Scientist: How does a binder grip a surface where greasy methionine, leucine and aromatic side chains lie among charged ones that prefer water? That is the problem posed by this AlpA family phage regulatory protein from Pseudomonadota.

The target sequence is: MHKSGPDAFLLTIDDVLRMTGYRSRSSIYRLMKRSQIPLPIMVGGGRVRWRSGDIEHWLKSLPTQSYG

The starting nanobody is: QVQLQESGGGLVQAGGSLRLSCTTSGFTSSIKILSWFRQAPGEEREFVGAINVGDGSTWYADSVKGRFTISRDNAKNTFYLQMNSLKTEDTAVYYCAALTGDDDDDEWVPPTLYWGQGTQVTVSS

A model of the two together, with the target as the first chain:
Amino acid sequence: MHKSGPDAFLLTIDDVLRMTGYRSRSSIYRLMKRSQIPLPIMVGGGRVRWRSGDIEHWLKSLPTQSYG
Amino acid sequence: QVQLQESGGGLVQAGGSLRLSCTTSGFTSSIKILSWFRQAPGEEREFVGAINVGDGSTWYADSVKGRFTISRDNAKNTFYLQMNSLKTEDTAVYYCAALTGDDDDDEWVPPTLYWGQGTQVTVSS
Repeated sequence: MHKSGPDAFLLTIDDVLRMTGYRSRSSIYRLMKRSQIPLPIMVGGGRVRWRSGDIEHWLKSLPTQSYG
Repeated sequence: QVQLQESGGGLVQAGGSLRLSCTTSGFTSSIKILSWFRQAPGEEREFVGAINVGDGSTWYADSVKGRFTISRDNAKNTFYLQMNSLKTEDTAVYYCAALTGDDDDDEWVPPTLYWGQGTQVTVSS
């Protein structure tokens, strides 16, 4: 069990869908294939998880637009 | 033209409350996530909270959990940050941000983050 703080939670693909707003697992797999999202870690039993810190860092690192 | 406009910032006493608004317009791509960030002088911009436009779920930075609430009014293209139990540490410029992207398999558009110009919140002791 994880604790609050900088060590991060482990996220399921459903969590990643929620945090990115994509509606389909195939969109996440496409991001992975294109190296446009951090890759998950294996946690046993064939299951994958993402570190929440990796996803948070990635979101802050996306291409940005600003208004003039 | 894409616009995000924040409003509702100001001066408030510690322990007080304030509600920020963000109005979105001109988007041609789907907004996936509407979020709030803040930046204190000399600090990096930090995440405050977000709402998933598709399912309405919200999540918050630990430093504001239980004190701040995001809600939205779909009819007005407006999202809110209700800030309660304000602390001097909450003093910052608050920015609304919109994450866009495509869900289509046929054409890929990378995710893009759009920023508002910010609204100052000052919490005095």

Colleague: All structures and outcomes here are computed predictions, not measurements. Numbering runs sequentially along each chain. Each design is compared with its parent, the best so far.

Scientist: The start has no reliable pose, so its contacts are unknown. Should glutamate in place of the binder's CDR3 Leu113 be considered a gain-of-binding variant?

Colleague: No, it is predicted to lose binding. The pose stays uncertain, so contacts cannot explain why.

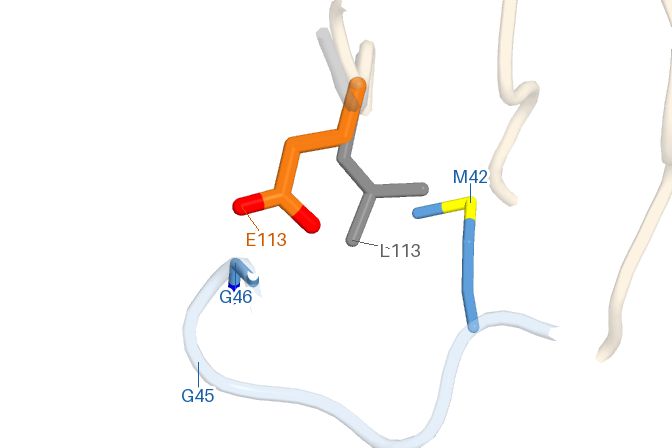
Glutamate replacing Leu113 near target Met42, Gly45 and Gly46, with the overlaid old side chain gray, the new one orange and target residues blue. The close-ups each come from a single predicted structure, whose polar contacts are dashed; the text counts only contacts that most of the models share.

Scientist: Does tyrosine in place of Ile33, in CDR1, reduce the binder's affinity?

Colleague: Yes, predicted affinity seems to decrease. The ring may be too bulky, though there is no dependable pose to confirm that.

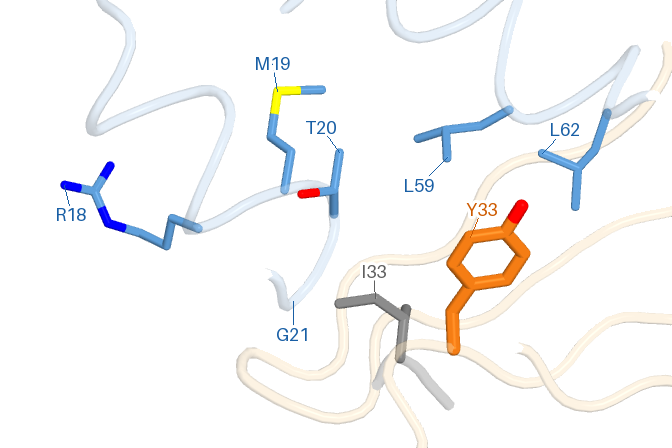
Tyrosine replacing Ile33, near target Met19, Thr20 and Gly21.

Scientist: Is the binder improved by asparagine in place of Asp103, in CDR3?

Colleague: It appears not; the prediction hardly changes. Asparagine keeps the shape, drops the charge and finds no consistent target partner.

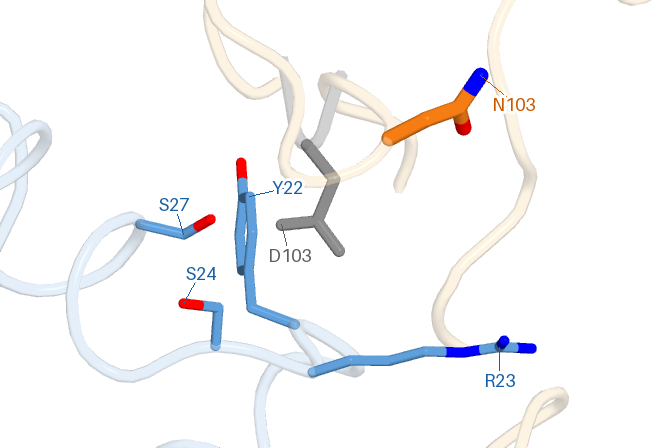
Asparagine replacing Asp103, near target Tyr22, Arg23, Ser24 and Ser27.

Scientist: Is tyrosine in place of Asp105, also in CDR3, an upgrade?

Colleague: No, more of a predicted sidegrade. Trading the acid for a ring leaves the pose unresolved.

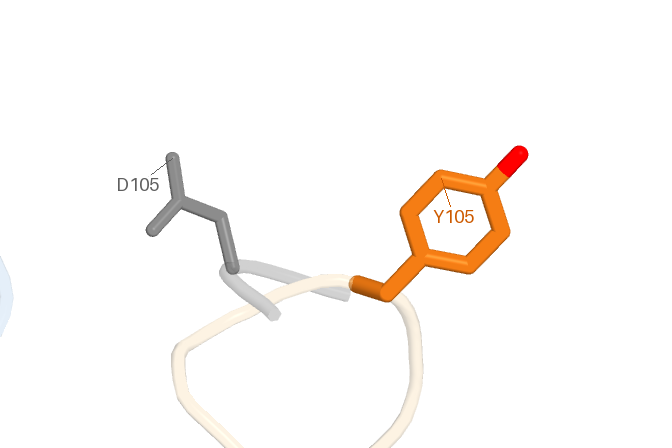
Tyrosine replacing binder Asp105.

Scientist: Back at the binder's Asp103, does tyrosine in its place count as a gain of binding?

Colleague: No, it loses binding in the model. Since asparagine is tolerated, bulk is a likelier cause than lost charge, but no trustworthy contacts show this.

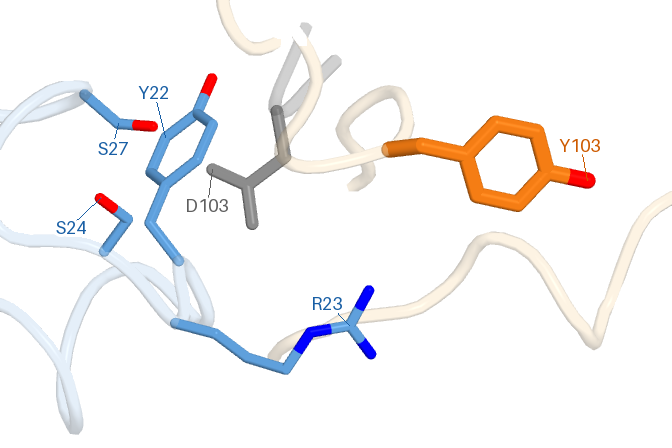
Tyrosine replacing Asp103, near target Tyr22, Arg23, Ser24 and Ser27.

Scientist: Does glycine in place of Ser57, in CDR2, reduce affinity?

Colleague: No, computed affinity seems steady. Glycine makes no lasting target contact, and the hydroxyl appears dispensable here.

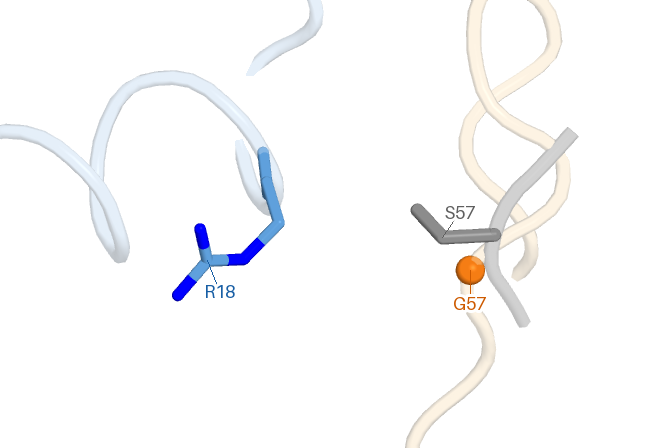
Glycine replacing Ser57, near target Arg18.

Scientist: Is the binder improved by isoleucine in place of Val109 with asparagine in place of Pro111, both in CDR3?

Colleague: It appears not; predicted binding worsens. Losing proline might loosen the loop, but the pose is uncertain and the replacements come together. The start remains the parent.

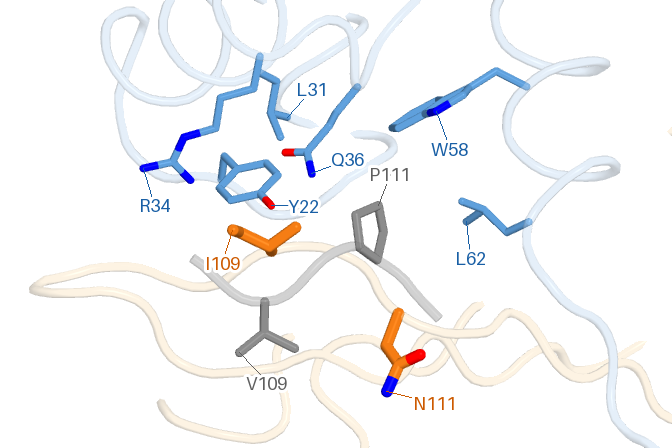
Isoleucine replacing Val109 and asparagine replacing Pro111, near target Tyr22, Leu31 and Trp58.

Scientist: Further along CDR3, is isoleucine in place of Thr112 with leucine in place of Tyr114 an upgrade?

Colleague: Yes, a predicted upgrade, and both enter the parent. There is now a credible pose, with Ile112 resting against target Thr64 and Gln65, which Leu114 only grazes. Added nonpolar packing may help, though neither replacement can take sole credit.

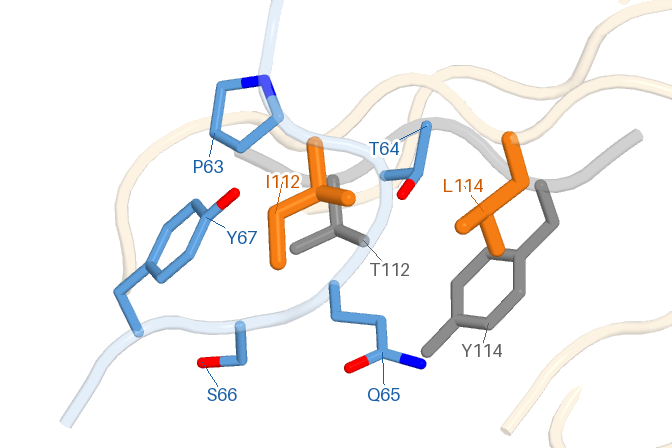
Isoleucine replacing Thr112 and leucine replacing Tyr114, near target Pro63, Thr64 and Gln65.

Scientist: In this parent, CDR2 Trp59 lies against target Met19. Should isoleucine in its place be considered a gain-of-binding variant?

Colleague: No, predicted binding falls sharply, and the pose becomes unreliable. Isoleucine probably cannot cover methionine as the broad indole ring does.

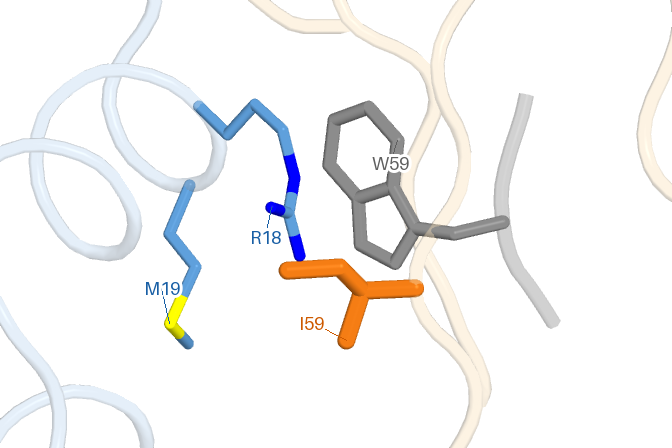
Isoleucine replacing Trp59, near target Arg18 and Met19.

Scientist: Binder Ile33 meets target Met19 and Thr20, while CDR3 Pro110 brushes target Tyr22, Leu31, Arg34 and Gln36. Does phenylalanine in place of Ile33, with asparagine in place of Pro110, reduce affinity?

Colleague: Yes, modelled affinity seems to decrease greatly, and no clear pose survives. Crowding by the ring, a slacker loop or both could be responsible.

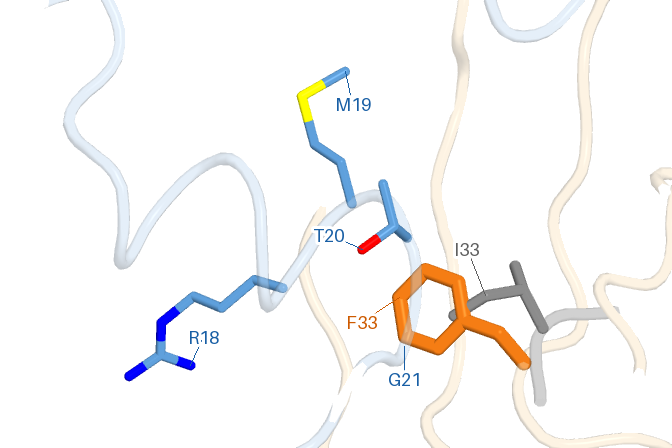
Phenylalanine replacing Ile33, near target Met19 and Thr20.

Scientist: In CDR3, Leu99 touches target Thr20 and Leu62, and Val109's backbone hydrogen-bonds to target Tyr22. Is the binder improved by asparagine in place of Leu99 with tyrosine in place of Val109?

Colleague: It appears not; predicted binding worsens severely, leaving the placement uncertain. Burying a polar amide may be costly, or the tyrosine may not fit.

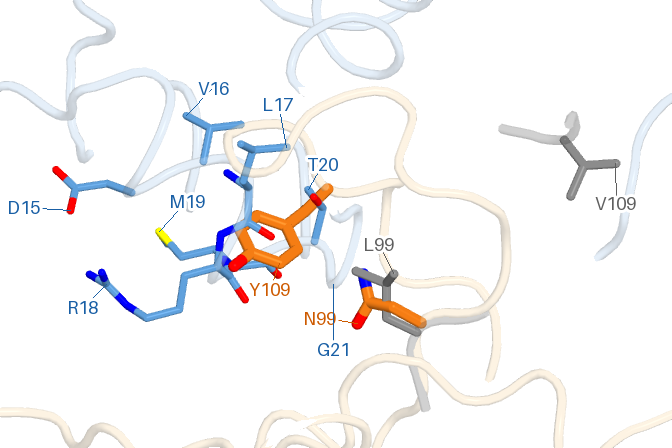
Asparagine replacing Leu99 and tyrosine replacing Val109, with target Met19, Thr20 and Gly21.

Scientist: Binder Leu113 sits against target Lys60 and Leu62 and shares a backbone-to-backbone hydrogen bond with Pro63. Is isoleucine in its place an upgrade?

Colleague: Yes, a computed upgrade, and the new parent. Ile113 keeps the Leu62 contact and the hydrogen bond but leaves Lys60. Binder Leu99 now reaches target Leu59, Ile112 reaches target Pro63, and Asp103 hydrogen-bonds to target Ser24's backbone. Branching nearer the main chain may favor an extended backbone while preserving nonpolar packing.

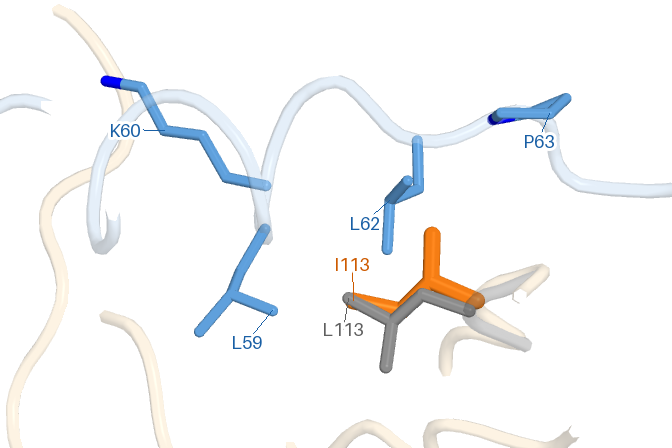
Isoleucine replacing Leu113, near target Leu59, Lys60, Leu62 and Pro63.

Scientist: Binder Ser57 touches target Arg18. Should glutamate in its place be considered a gain-of-binding variant?

Colleague: No, the predicted effect is neutral. Glutamate forms a salt bridge with Arg18, which perhaps only repays the cost of shedding water.

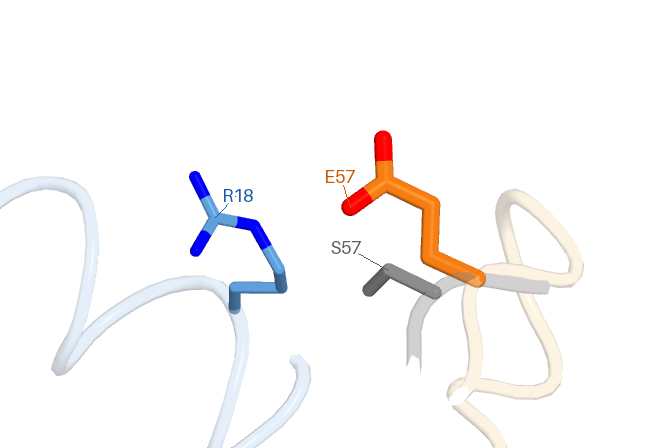
Glutamate replacing Ser57, near target Arg18.

Scientist: Does leucine in place of binder Val109, whose backbone bonds to target Tyr22, reduce affinity?

Colleague: No, expected affinity seems steady, although binder Ile112 loses touch with target Pro63. The hydrogen bond persists, plausibly because it uses no side-chain atom of the binder.

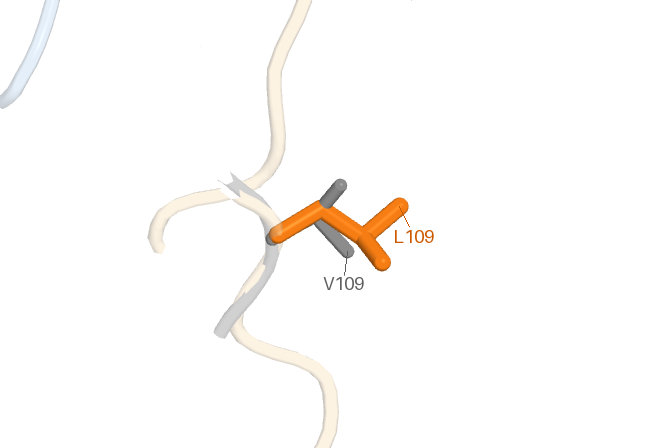
Leucine replacing binder Val109.

Scientist: CDR2 Asn52 hydrogen-bonds to target Arg18's backbone. Is the binder improved by alanine in its place?

Colleague: It appears not; predicted binding is about the same. Alanine has no stable target contact, but a new hydrogen bond from framework Phe47's backbone to target Glu56 may compensate.

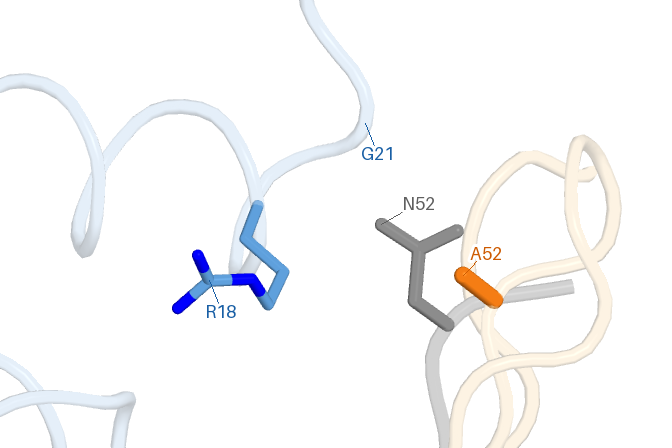
Alanine replacing Asn52, near target Arg18 and Gly21.

Scientist: Binder Trp59 now contacts target Pro6 and Met19, while Ile113 holds target Leu62 and Pro63. Is tyrosine in place of Trp59 with phenylalanine in place of Ile113 an upgrade?

Colleague: No, a large predicted downgrade, without a dependable pose. Tyrosine may cover too little, or phenylalanine may crowd the backbone pairing.

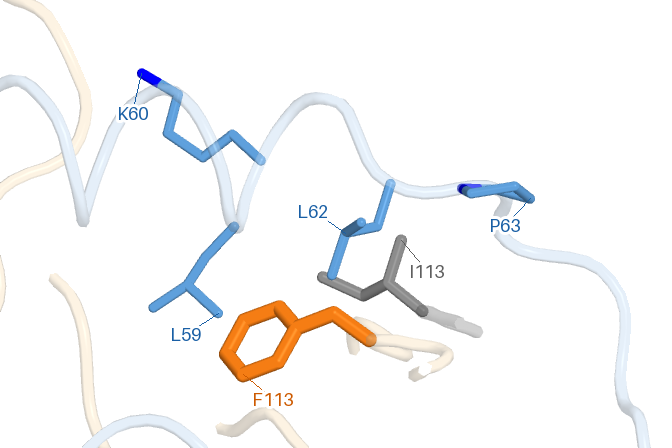
Phenylalanine replacing Ile113, near target Leu62 and Pro63.

Scientist: Binder Ser57 still meets target Arg18, and Pro111 nestles against target Tyr22, Trp58 and Leu62. Does threonine in place of Ser57 with serine in place of Pro111 give a gain of binding?

Colleague: No, it loses much of its predicted binding, and the pose is unresolved. Position 57 tolerates other replacements, so suspicion falls on losing proline's rigid, nonpolar ring, though that change is not isolated.

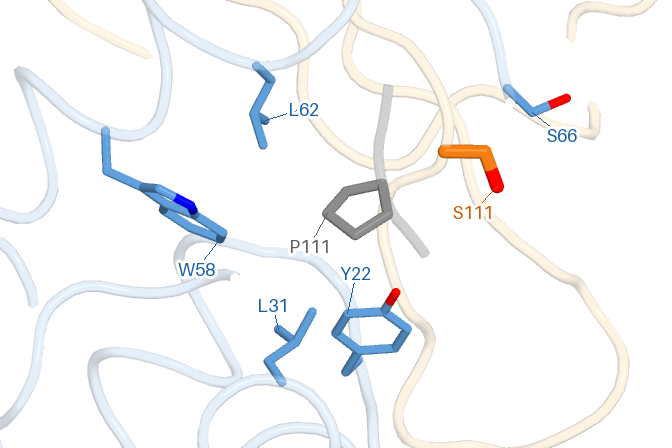
Serine replacing Pro111, with target Tyr22, Trp58 and Leu62.

Scientist: Does glycine in place of binder Ile33, which rests on target Met19 and Thr20, reduce affinity?

Colleague: No, predicted affinity seems to increase greatly, and glycine is kept. It only skims target Thr20 and Gly21, but binder Phe47 and Ala50 now reach target Met19. Binder Asn52's hydrogen bond moves from target Arg18's backbone to Leu17's, while Leu99 loses target Leu59 and Asp103 loses a bond to target Arg23's backbone. Removing the side chain probably lets the target settle closer, which fits the poorer results with rings here.

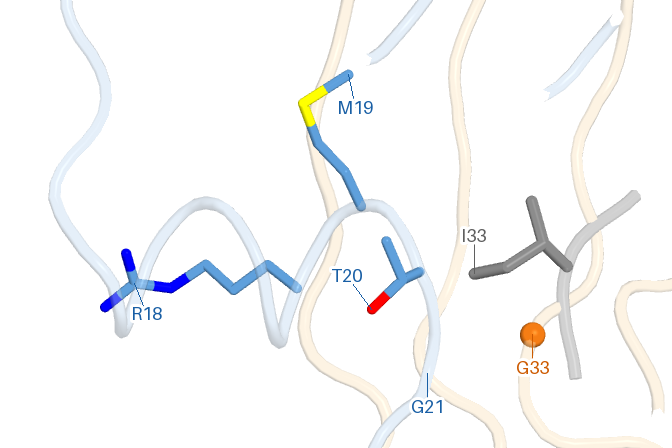
Glycine replacing Ile33, near target Met19, Thr20 and Gly21.

Scientist: Which design ranks highest overall?

Colleague: The one carrying Gly33, Ile112, Ile113 and Leu114, with a confidently predicted interface that ranks far above the start.

Its sequence is: QVQLQESGGGLVQAGGSLRLSCTTSGFTSSIKGLSWFRQAPGEEREFVGAINVGDGSTWYADSVKGRFTISRDNAKNTFYLQMNSLKTEDTAVYYCAALTGDDDDDEWVPPIILWGQGTQVTVSS

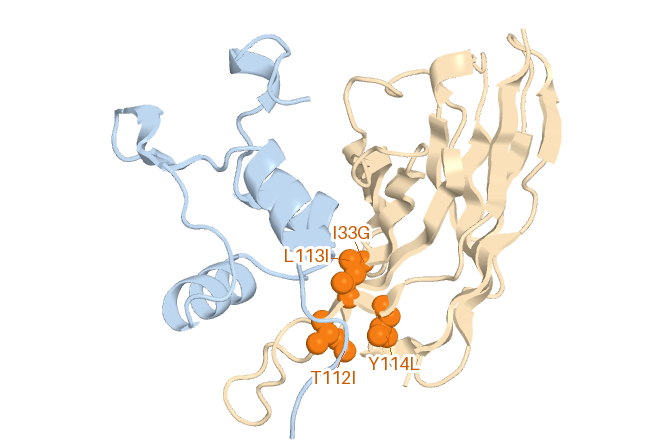
The final complex, with the target pale blue, the binder pale orange and side chains differing from the start as orange spheres.

Scientist: So what does this target want from a binder?

Colleague: The predictions favor nonpolar cover for target Met19, supplied by binder Trp59, Phe47 and Ala50, with glycine leaving room at 33. In CDR3 they favor Leu99 against target Thr20 and Tyr22, Pro111 against target Trp58 and Leu62, and isoleucines at 112 and 113 along the stretch around target Pro63, where the backbones pair.

Modelled salt bridges join binder Glu44, Asp103 and Asp105 to target Lys60, Arg30 and Arg34 respectively, though an extra one from position 57 brings no gain. The predictions disfavor rings at binder position 33, tyrosine at 103, glutamate at 113 and a smaller side chain at 59. Polar residues at 99, 110 or 111, tyrosine at 109 and phenylalanine at 113 also look risky, but that evidence comes only from paired replacements.